# Redesigning a minibinder against an Avibacterium lysozyme inhibitor

The surface in question is the edge of a β-sheet on the inhibitor of g-type lysozyme from Avibacterium. A 90-residue minibinder lays one of its own strands along that edge, and its neighboring loops reach over the sheet. All structures and binding outcomes here are computed predictions, with no assay behind them.

Target sequence: MKRLMLPLLGLGALFTLAGCAESSSKTENVPQVVIENQGFIQHYKGKIVGYDFKSYHFKANAGQVVTLTLKTTGDAEAFLFDREGYIYGEPYVLPLSGDHEVRVAQPRNSARKGKSASYELEIKVE

Starting binder: GIYLMENAREALRALNVSRRTARAFAEALEYYNGDEEFSVEYGPYRLALAPITIDGKKMLLGELRMKSRPEERYYFIITLKKLREELKNF

Backbone model:
């Protein structure tokens, strides 16, 4: 068994040691169901200031459903760029296959004041 | 247990990751610039990346695991360029 020195990050669950230092052989017999899953979940941690915004791209097919979740220390908002009828927090059925863009930005009043916002973005595609 | 692997390819081998899954990870990284903490869950696997600096060089600390076995985690340190190559060529 090898130990890895881990930097603790804001996504602590990502790199948090689960409480086992046990050497174990790869004798696990649990069948690994290959999930036929066109979907995925992506996570980002970021920060924006003022009128700046961040873009996050993903590939997906028409008919897949996207849900965005944003946790933020400020006024940041997440949305699908150039997608009519998108409403934050509601599942959105993609109208086209290919490249899709999520933007994280601040409302005009917050941006005008030069505010900053840290955030965690989840992009769930089903 | 927790395992430090020589590279991403060895982590993929240790978990019996299929070429299809490696391709899905490569696609998820197509737009990733290496500057943010990032993760992707695809099928039974989770790949997580954190930017780090080693001797002034930008690197990634990578973690690969099965979602059903969170106690078995495979780590590697790699550049984004090399990670893409290893995923695409897997």
């Amino acid at each position: 068994m090898k130990r890895l020195m881990l930097p603790l990050l804001g996504l602590g669950a990502l790199f948090t040691l689960a409480g086992c230092a046990e050497s174990s052989s790869k004798t696990e017999n649990v069948p690994q169901v290959v999930i036929e899953n066109q979907g995925f979940i992506q996570h980002y941690k970021g920060k924006i200031v003022g009128y700046d915004f961040k873009s996050y791209h993903f590939k997906a097919n028409a008919g897949q459903v996207v849900t965005l979740t944003l946790k933020t220390t400020g006024d940041a908002e997440a949305f699908l760029f150039d997608r009519e009828g998108y409403i934050y927090g509601e599942p959105y059925v993609l109208p086209l296959s290919g490249d899709h863009e999520v933007r994280v930005a601040q409302p005009r009043n917050s941006a005008r004041k030069g505010k900053s916002a840290s955030y965690e973005l989840e992009i769930k595609v089903e | 247990g927790i395992y430090l692997m020589e590279n991403a390819r060895e982590a993929l081998r240790a978990l019996n990751v299929s070429r299809r899954t490696a391709r899905a990870f490569a696609e998820a990284l197509e737009y990733y610039n290496g500057d943010e903490e990032f993760s992707v869950e695809y099928g039974p696997y989770r790949l997580a990346l954190a930017p780090i600096t080693i001797d002034g060089k930008k690197m990634l600390l990578g973690e690969l695991r099965m979602k059903s076995r969170p106690e078995e985690r495979y780590y590697f340190i790699i550049t984004l360029k090399k990670l893409r190559e290893e995923l695409k060529n897997f």

Each step makes script-chosen swaps in the best design so far and is judged against it. Swapped residues always belong to the binder.

## Step 1: Leu4→Val, Glu41→Phe, Leu61→Phe

These three swaps on the target: probable impairment, and a large one. Leu4 and Leu61 originally rest on the target's Leu4 and Pro7, while Glu41 pairs backbones with target Ile41. The variant has no reliable docking position, so no single swap can be blamed.

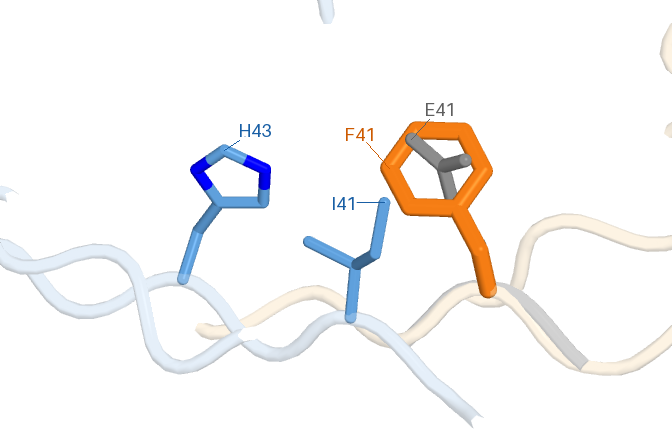
Glu41→Phe near target Ile41 and His43, overlaid on the earlier pose, with the old side chain gray, the new one orange and target residues blue. The close-ups each come from a single predicted structure, whose polar contacts are dashed; some don't hold up in repeat predictions, and the text doesn't count them.

## Step 2: Ala50→Leu

The Ala50→Leu mutant should bind the target more avidly than the best design so far. Ala50, on the third strand, touches target Leu9, but the binder shifts and the leucine finds no lasting partner. The contacts don't explain the gain. Leu50 is carried forward.

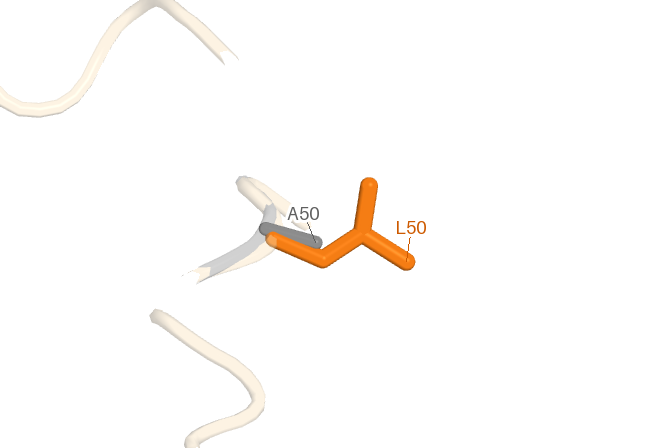
Ala50→Leu, with the old binder overlaid on the new pose and no target residue close enough to draw.

## Step 3: Glu36→Gly, Tyr74→Val

If I had to sum up this pair's predicted binding, it'd be "much worse." Glu36, in a loop, lies against target Tyr56 and hydrogen-bonds to it, which glycine has no side chain to reproduce. Tyr74 sits off the interface but could support the fold. No convincing complex emerges.

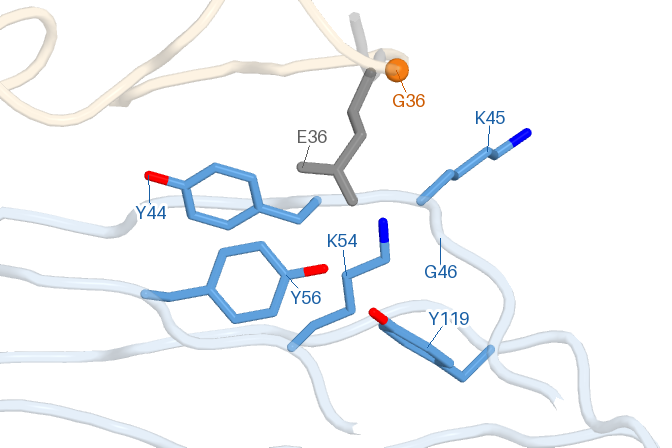
Glu36→Gly overlaid on the earlier pose, near target Tyr44, Lys45 and Tyr56.

## Step 4: Ala28→Leu, Ser39→Lys

Here's my read on Ala28→Leu with Ser39→Lys: probably a loss in affinity. Ala28, on the second helix, only grazes target Gln42. Leucine reaches target Ile35 and Phe40 and bonds to Gln42 through its backbone. Lys39 keeps serine's backbone pairing with target His43 and also leans on it.

However, the binder moves, separating its Glu36 from target Tyr56 and breaking its Glu37's backbone bond to target Lys45. Those losses may outweigh the new packing.

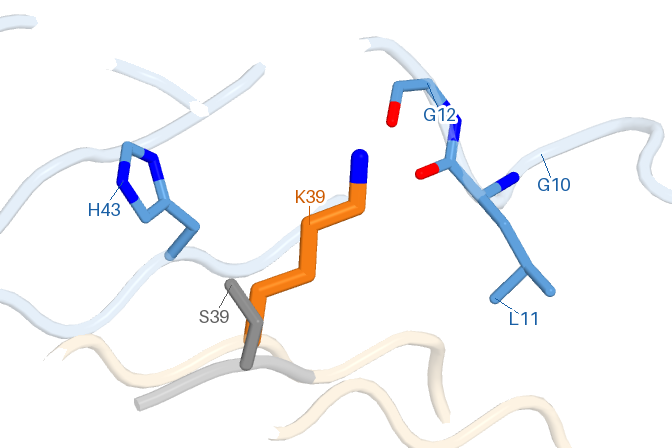
Ser39→Lys near target His43 and Leu11, with the old binder overlaid on the new pose.

## Step 5: Ile2→Tyr, Ala28→Leu, Glu36→Ile

This variant, set against the best design so far, is predicted to be a weaker binder. Position 2, previously unengaged, gains a backbone bond to target Leu6, and Leu28 repeats its contacts from step 4. Ile36, whose side chain cannot hydrogen-bond, leaves target Tyr56 for Tyr44. Losing Tyr56 is again a plausible cost, though Leu28 is also common to both steps.

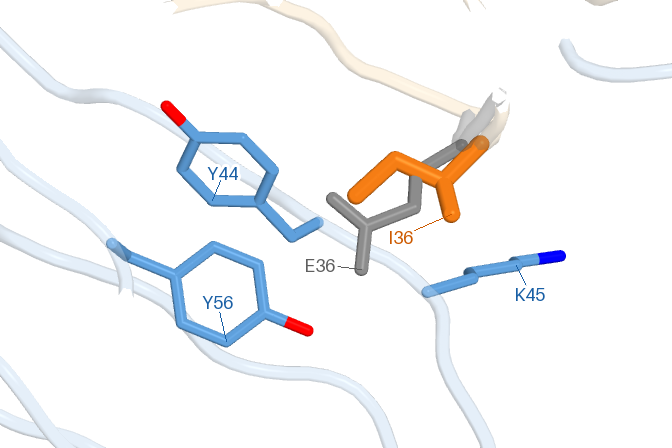
Glu36→Ile near target Tyr44, Lys45 and Tyr56, with the old binder overlaid on the new pose.

## Step 6: Glu6→Arg, Glu37→Asp

Consider Glu6→Arg with Glu37→Asp, which tends to worsen modelled binding. Neither residue at position 6 engages the target. Asp37 preserves the backbone bond and packing with target Lys45 but loses glutamate's salt bridge to it, perhaps because it is a carbon shorter.

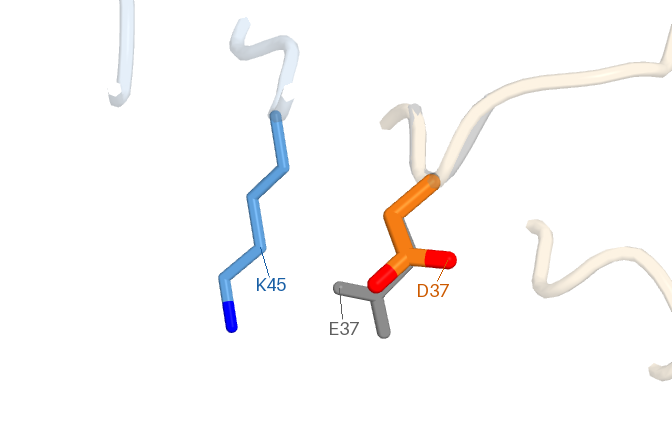
Glu37→Asp beside target Lys45, with the old binder overlaid on the new pose.

## Step 7: Tyr31→Lys, Phe38→Ile, Glu41→Met

This trio on the target: probable severe impairment. Tyr31 normally lies on target His57 and hydrogen-bonds to Asp99, Phe38 covers target Gln42 and Tyr44, and Glu41 pairs with target Ile41. The variant has no dependable pose. Removing both rings may be costly, but the swaps can't be separated.

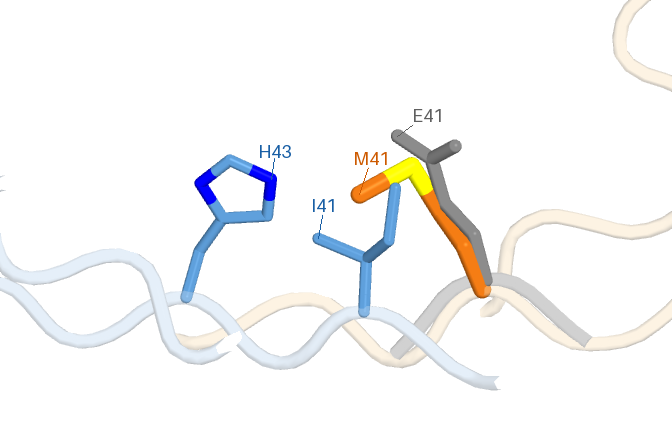
Glu41→Met overlaid on the earlier pose, near target Ile41 and His43.

## Step 8: Arg23→Glu, Phe38→Trp

The mutant with Arg23→Glu and Phe38→Trp should bind far less avidly than the best design so far. Trp38 keeps phenylalanine's packing against target Gln42 and Tyr44 and adds hydrogen bonding to both, so the contacts don't account for the drop. The larger ring may fit awkwardly, or reversing the charge at 23, off the interface, may unsettle the helix.

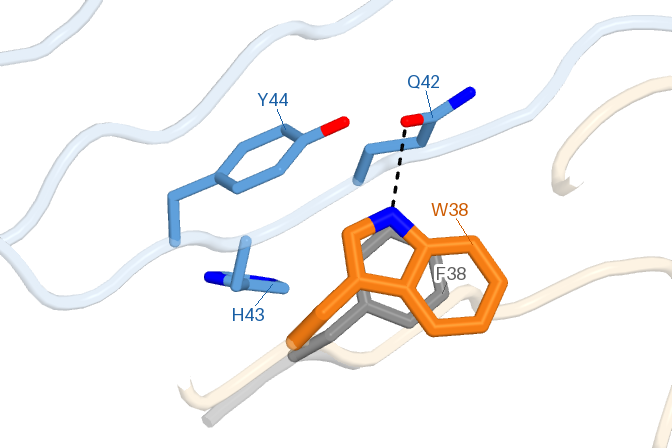
Phe38→Trp beside target Gln42, His43 and Tyr44.

## Step 9: Arg20→His, Glu36→Tyr, Tyr74→Glu

My short verdict on these three swaps: predicted binding is much worse. Of the original residues, only Glu36 holds the target, at Tyr56, and the variant finds no credible placement. As in step 3, positions 36 and 74 change together, so either could be responsible, as could His20.

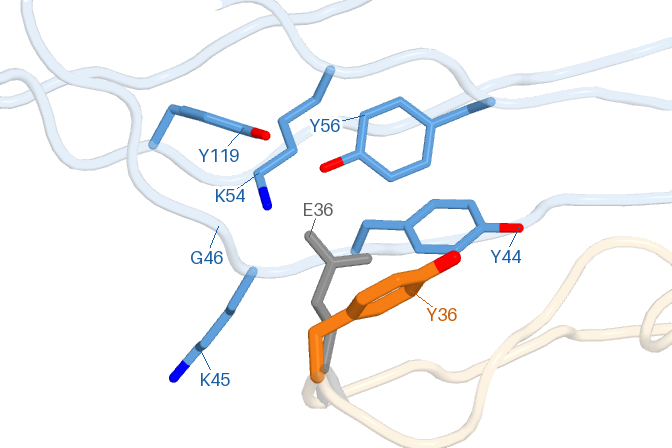
Glu36→Tyr overlaid on the earlier pose, near target Tyr44, Lys54 and Tyr56.

## Step 10: Ala28→Asn, Glu63→Gln

My read on Ala28→Asn with Glu63→Gln: probably a gain in affinity. Where alanine merely brushes target Gln42, Asn28 packs against target Phe40 and hydrogen-bonds to Gln42 through both backbone and side chain. That amide bond, unavailable to leucine, may be what suits this polar spot.

Position 63 goes from no contact to skimming target Phe15, and the binder's Tyr31 reaches target Phe58. Neither swap is tested alone, and both are kept.

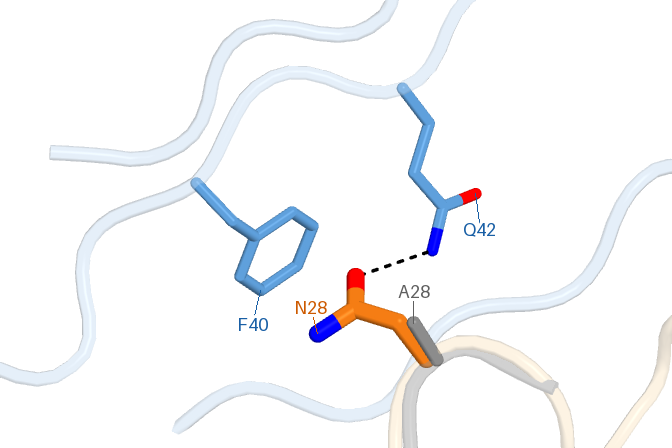
Ala28→Asn beside target Phe40 and Gln42, with the old binder overlaid on the new pose.

## Step 11: Tyr31→Asn, Val40→Leu, Glu41→Gln

Set against the best design so far, this triple variant is expected to be a weaker binder. Asn31 still touches target His57 but gives up Phe58 and the hydrogen bond to Asp99, presumably for lack of reach. Leu40 moves from valine's partner, target Gln42, to Phe40, while Gln41 preserves the pairing with target Ile41.

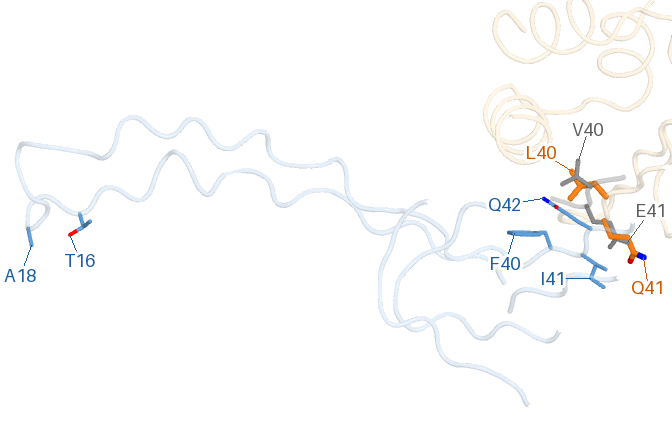
Val40→Leu and Glu41→Gln near target Phe40, Ile41 and Gln42.

## Step 12: Lys67→Arg

Consider Lys67→Arg, which tends to leave predicted binding alone. This loop position keeps its charge and goes from no contact to a glancing one with target Ala21 and Glu22. Small gains and losses elsewhere may cancel out. Lys67 stays.

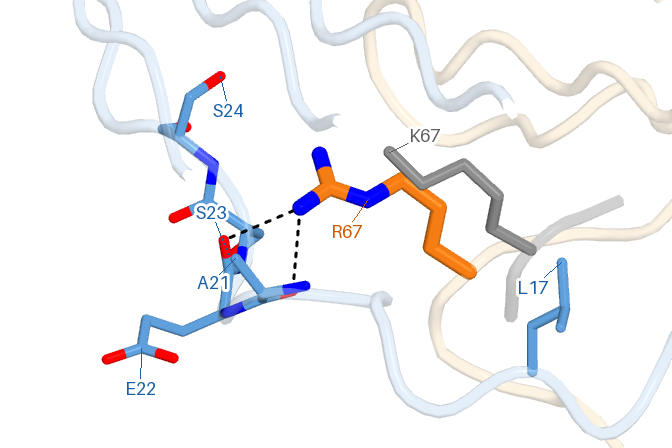
Lys67→Arg near target Ala21 and Glu22.

## Step 13: Tyr42→Phe, Leu50→Lys

Tyr42→Phe with Leu50→Lys on the target: probable impairment. Phe42 rests on target Gln38 just as tyrosine does. Leu50, which by now touches target Leu11, becomes a charged residue with no steady partner. The lost hydrophobic contact could matter, as could the missing hydroxyl at 42.

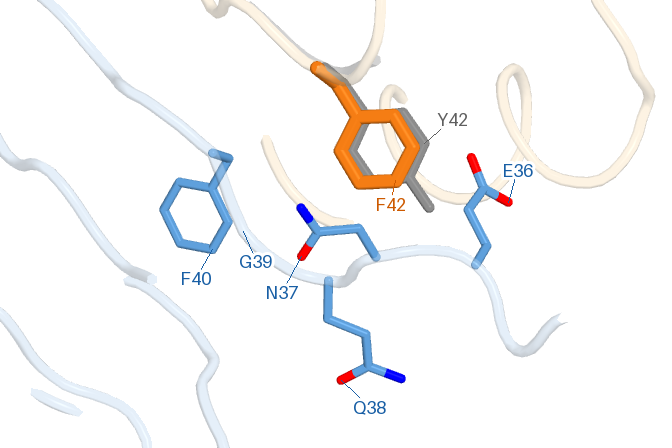
Tyr42→Phe beside target Asn37, Gln38 and Gly39.

## Step 14: Asn28→Ala, Leu50→Ala

This double-alanine mutant should bind far less avidly than the best design so far. Position 28 loses target Phe40 and its hydrogen bonding to Gln42, position 50 loses target Leu11, and the binder's Tyr31 slips off target Phe58. Gln63 is still present, so it apparently can't sustain the earlier gains alone.

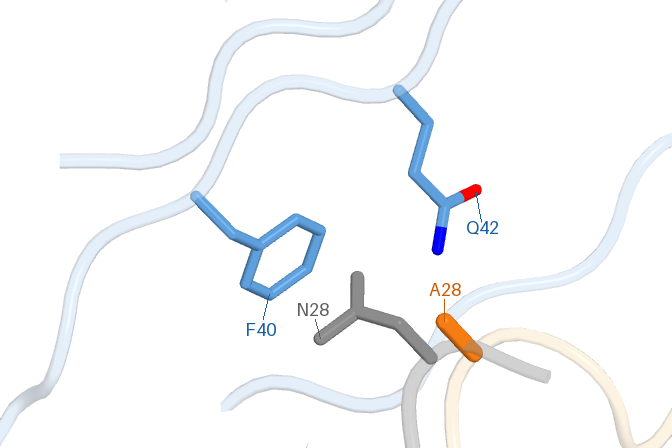
Asn28→Ala beside target Phe40 and Gln42.

## Step 15: Tyr31→Gln, Lys67→Ile

Summing up Tyr31→Gln with Lys67→Ile: much worse, by prediction. Gln31, like asparagine, retains target His57 but loses Phe58 and Asp99. Position 67 has no contact before or after, and the binder's Glu36 no longer packs against target Tyr56. The pattern suggests that an amide can't replace tyrosine's ring and hydroxyl.

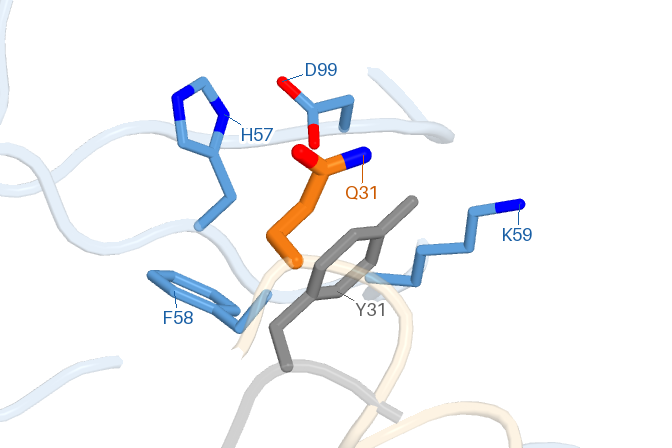
Tyr31→Gln near target His57, Phe58, Lys59 and Asp99.

## Step 16: Asn16→Gly

Here's my read on Asn16→Gly: probably no real difference in affinity. The pose shifts, but this loop position stays off the interface with either residue. Asn16 remains.

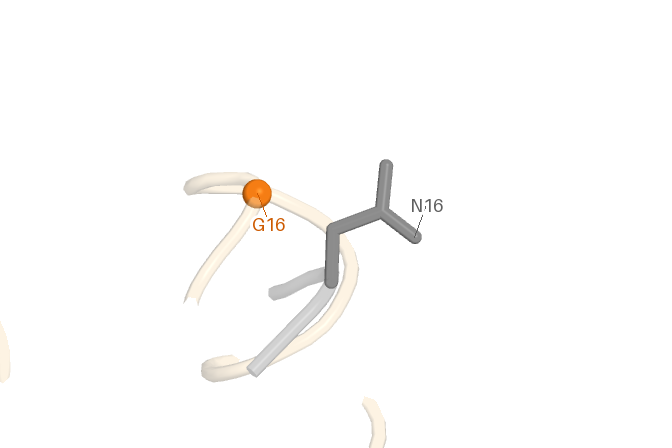
Asn16→Gly, with no target residue close enough to draw.

## Step 17: Phe25→Ile, Gly62→Ala, Lys88→Arg

This variant is modelled as a stronger binder than the best design so far. Positions 25 and 88 lie in helices and 62 in a strand, and none holds the target before or after. The contacts offer no explanation, though better packing within the binder is possible. All three are carried forward.

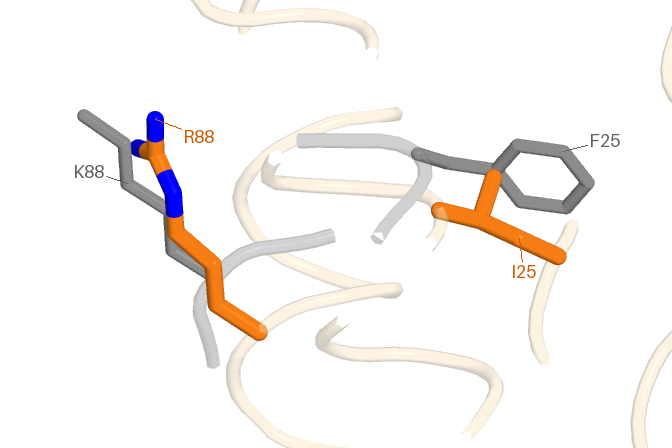
Phe25→Ile and Lys88→Arg, with no target residue close enough to draw.

## Step 18: Tyr32→Arg, Glu41→Lys

Consider Tyr32→Arg with Glu41→Lys, which sharply worsens predicted binding. Tyr32 only grazes target Tyr44, while Glu41 packs and pairs with target Ile41. With both made positive, no trustworthy complex forms. Repulsion from the target's nearby lysines is conceivable, but there is no pose to confirm it.

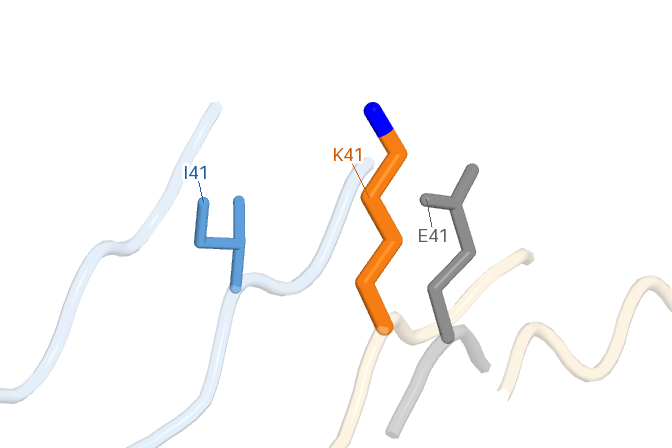
Glu41→Lys beside target Ile41.

## Step 19: Met5→Ile, Asp55→Asn, Lys67→Arg

These three swaps on the target: a probable wash. None of the positions keeps a steady contact before or after, which fits the unchanged prediction. The swaps are dropped.

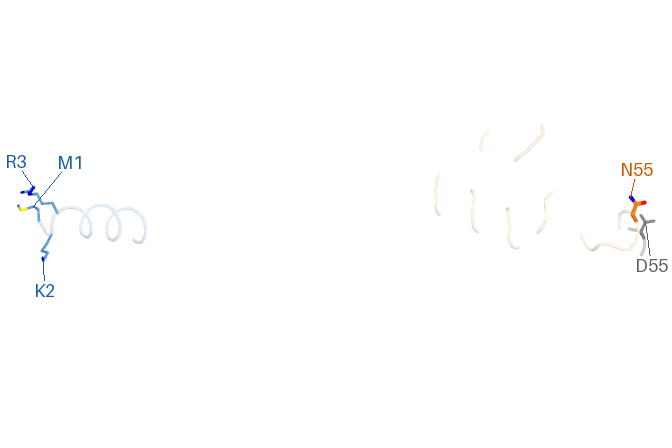
Asp55→Asn near target Met1, Lys2 and Arg3.

## The final design

The best design overall comes from step 17 and carries Phe25→Ile, Ala28→Asn, Ala50→Leu, Gly62→Ala, Glu63→Gln and Lys88→Arg. It is predicted to bind far better than the start, with a confidently modelled interface.

Final binder: GIYLMENAREALRALNVSRRTARAIAENLEYYNGDEEFSVEYGPYRLALLPITIDGKKMLLAQLRMKSRPEERYYFIITLKKLREELRNF

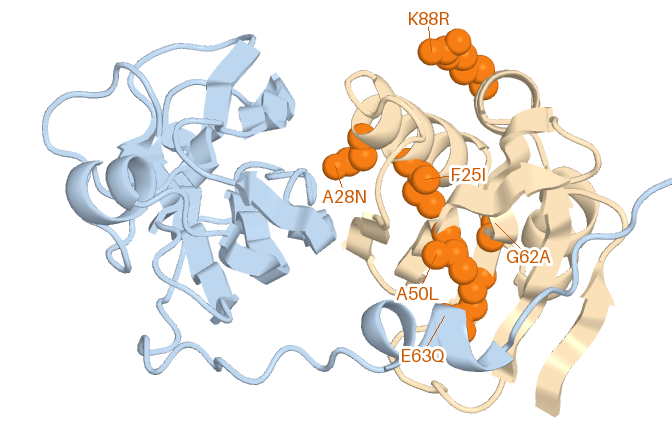
The final complex, with the target pale blue, the binder pale orange and side chains that differ from the start as orange spheres.

## What this target wants

The predictions favor a strand whose binder positions 37, 39 and 41 pair backbones with target Lys45, His43 and Ile41. Along it, they favor glutamate at 37 and 41, a modest aromatic ring at 38 over target Gln42 and Tyr44, valine at 40, and tyrosine at 42 by target Asn37 and Gln38.

Around that strand, they favor a small amide at 28 for target Phe40 and Gln42, and tyrosine at 31 to span target His57, Phe58 and Asp99. Acidic residues at 30 and 36 suit target Lys59 and Tyr56, respectively. Leucine is preferred at 50, despite having no steady contact in the final complex.

Every variant replacing Tyr31, Glu36, Phe38 or Glu41 is predicted to bind worse, so those swaps are best avoided, although each was tested only alongside others. Extra contacts are no guarantee either: bulkier residues at 28 and 38 add them in designs whose predicted binding still falls.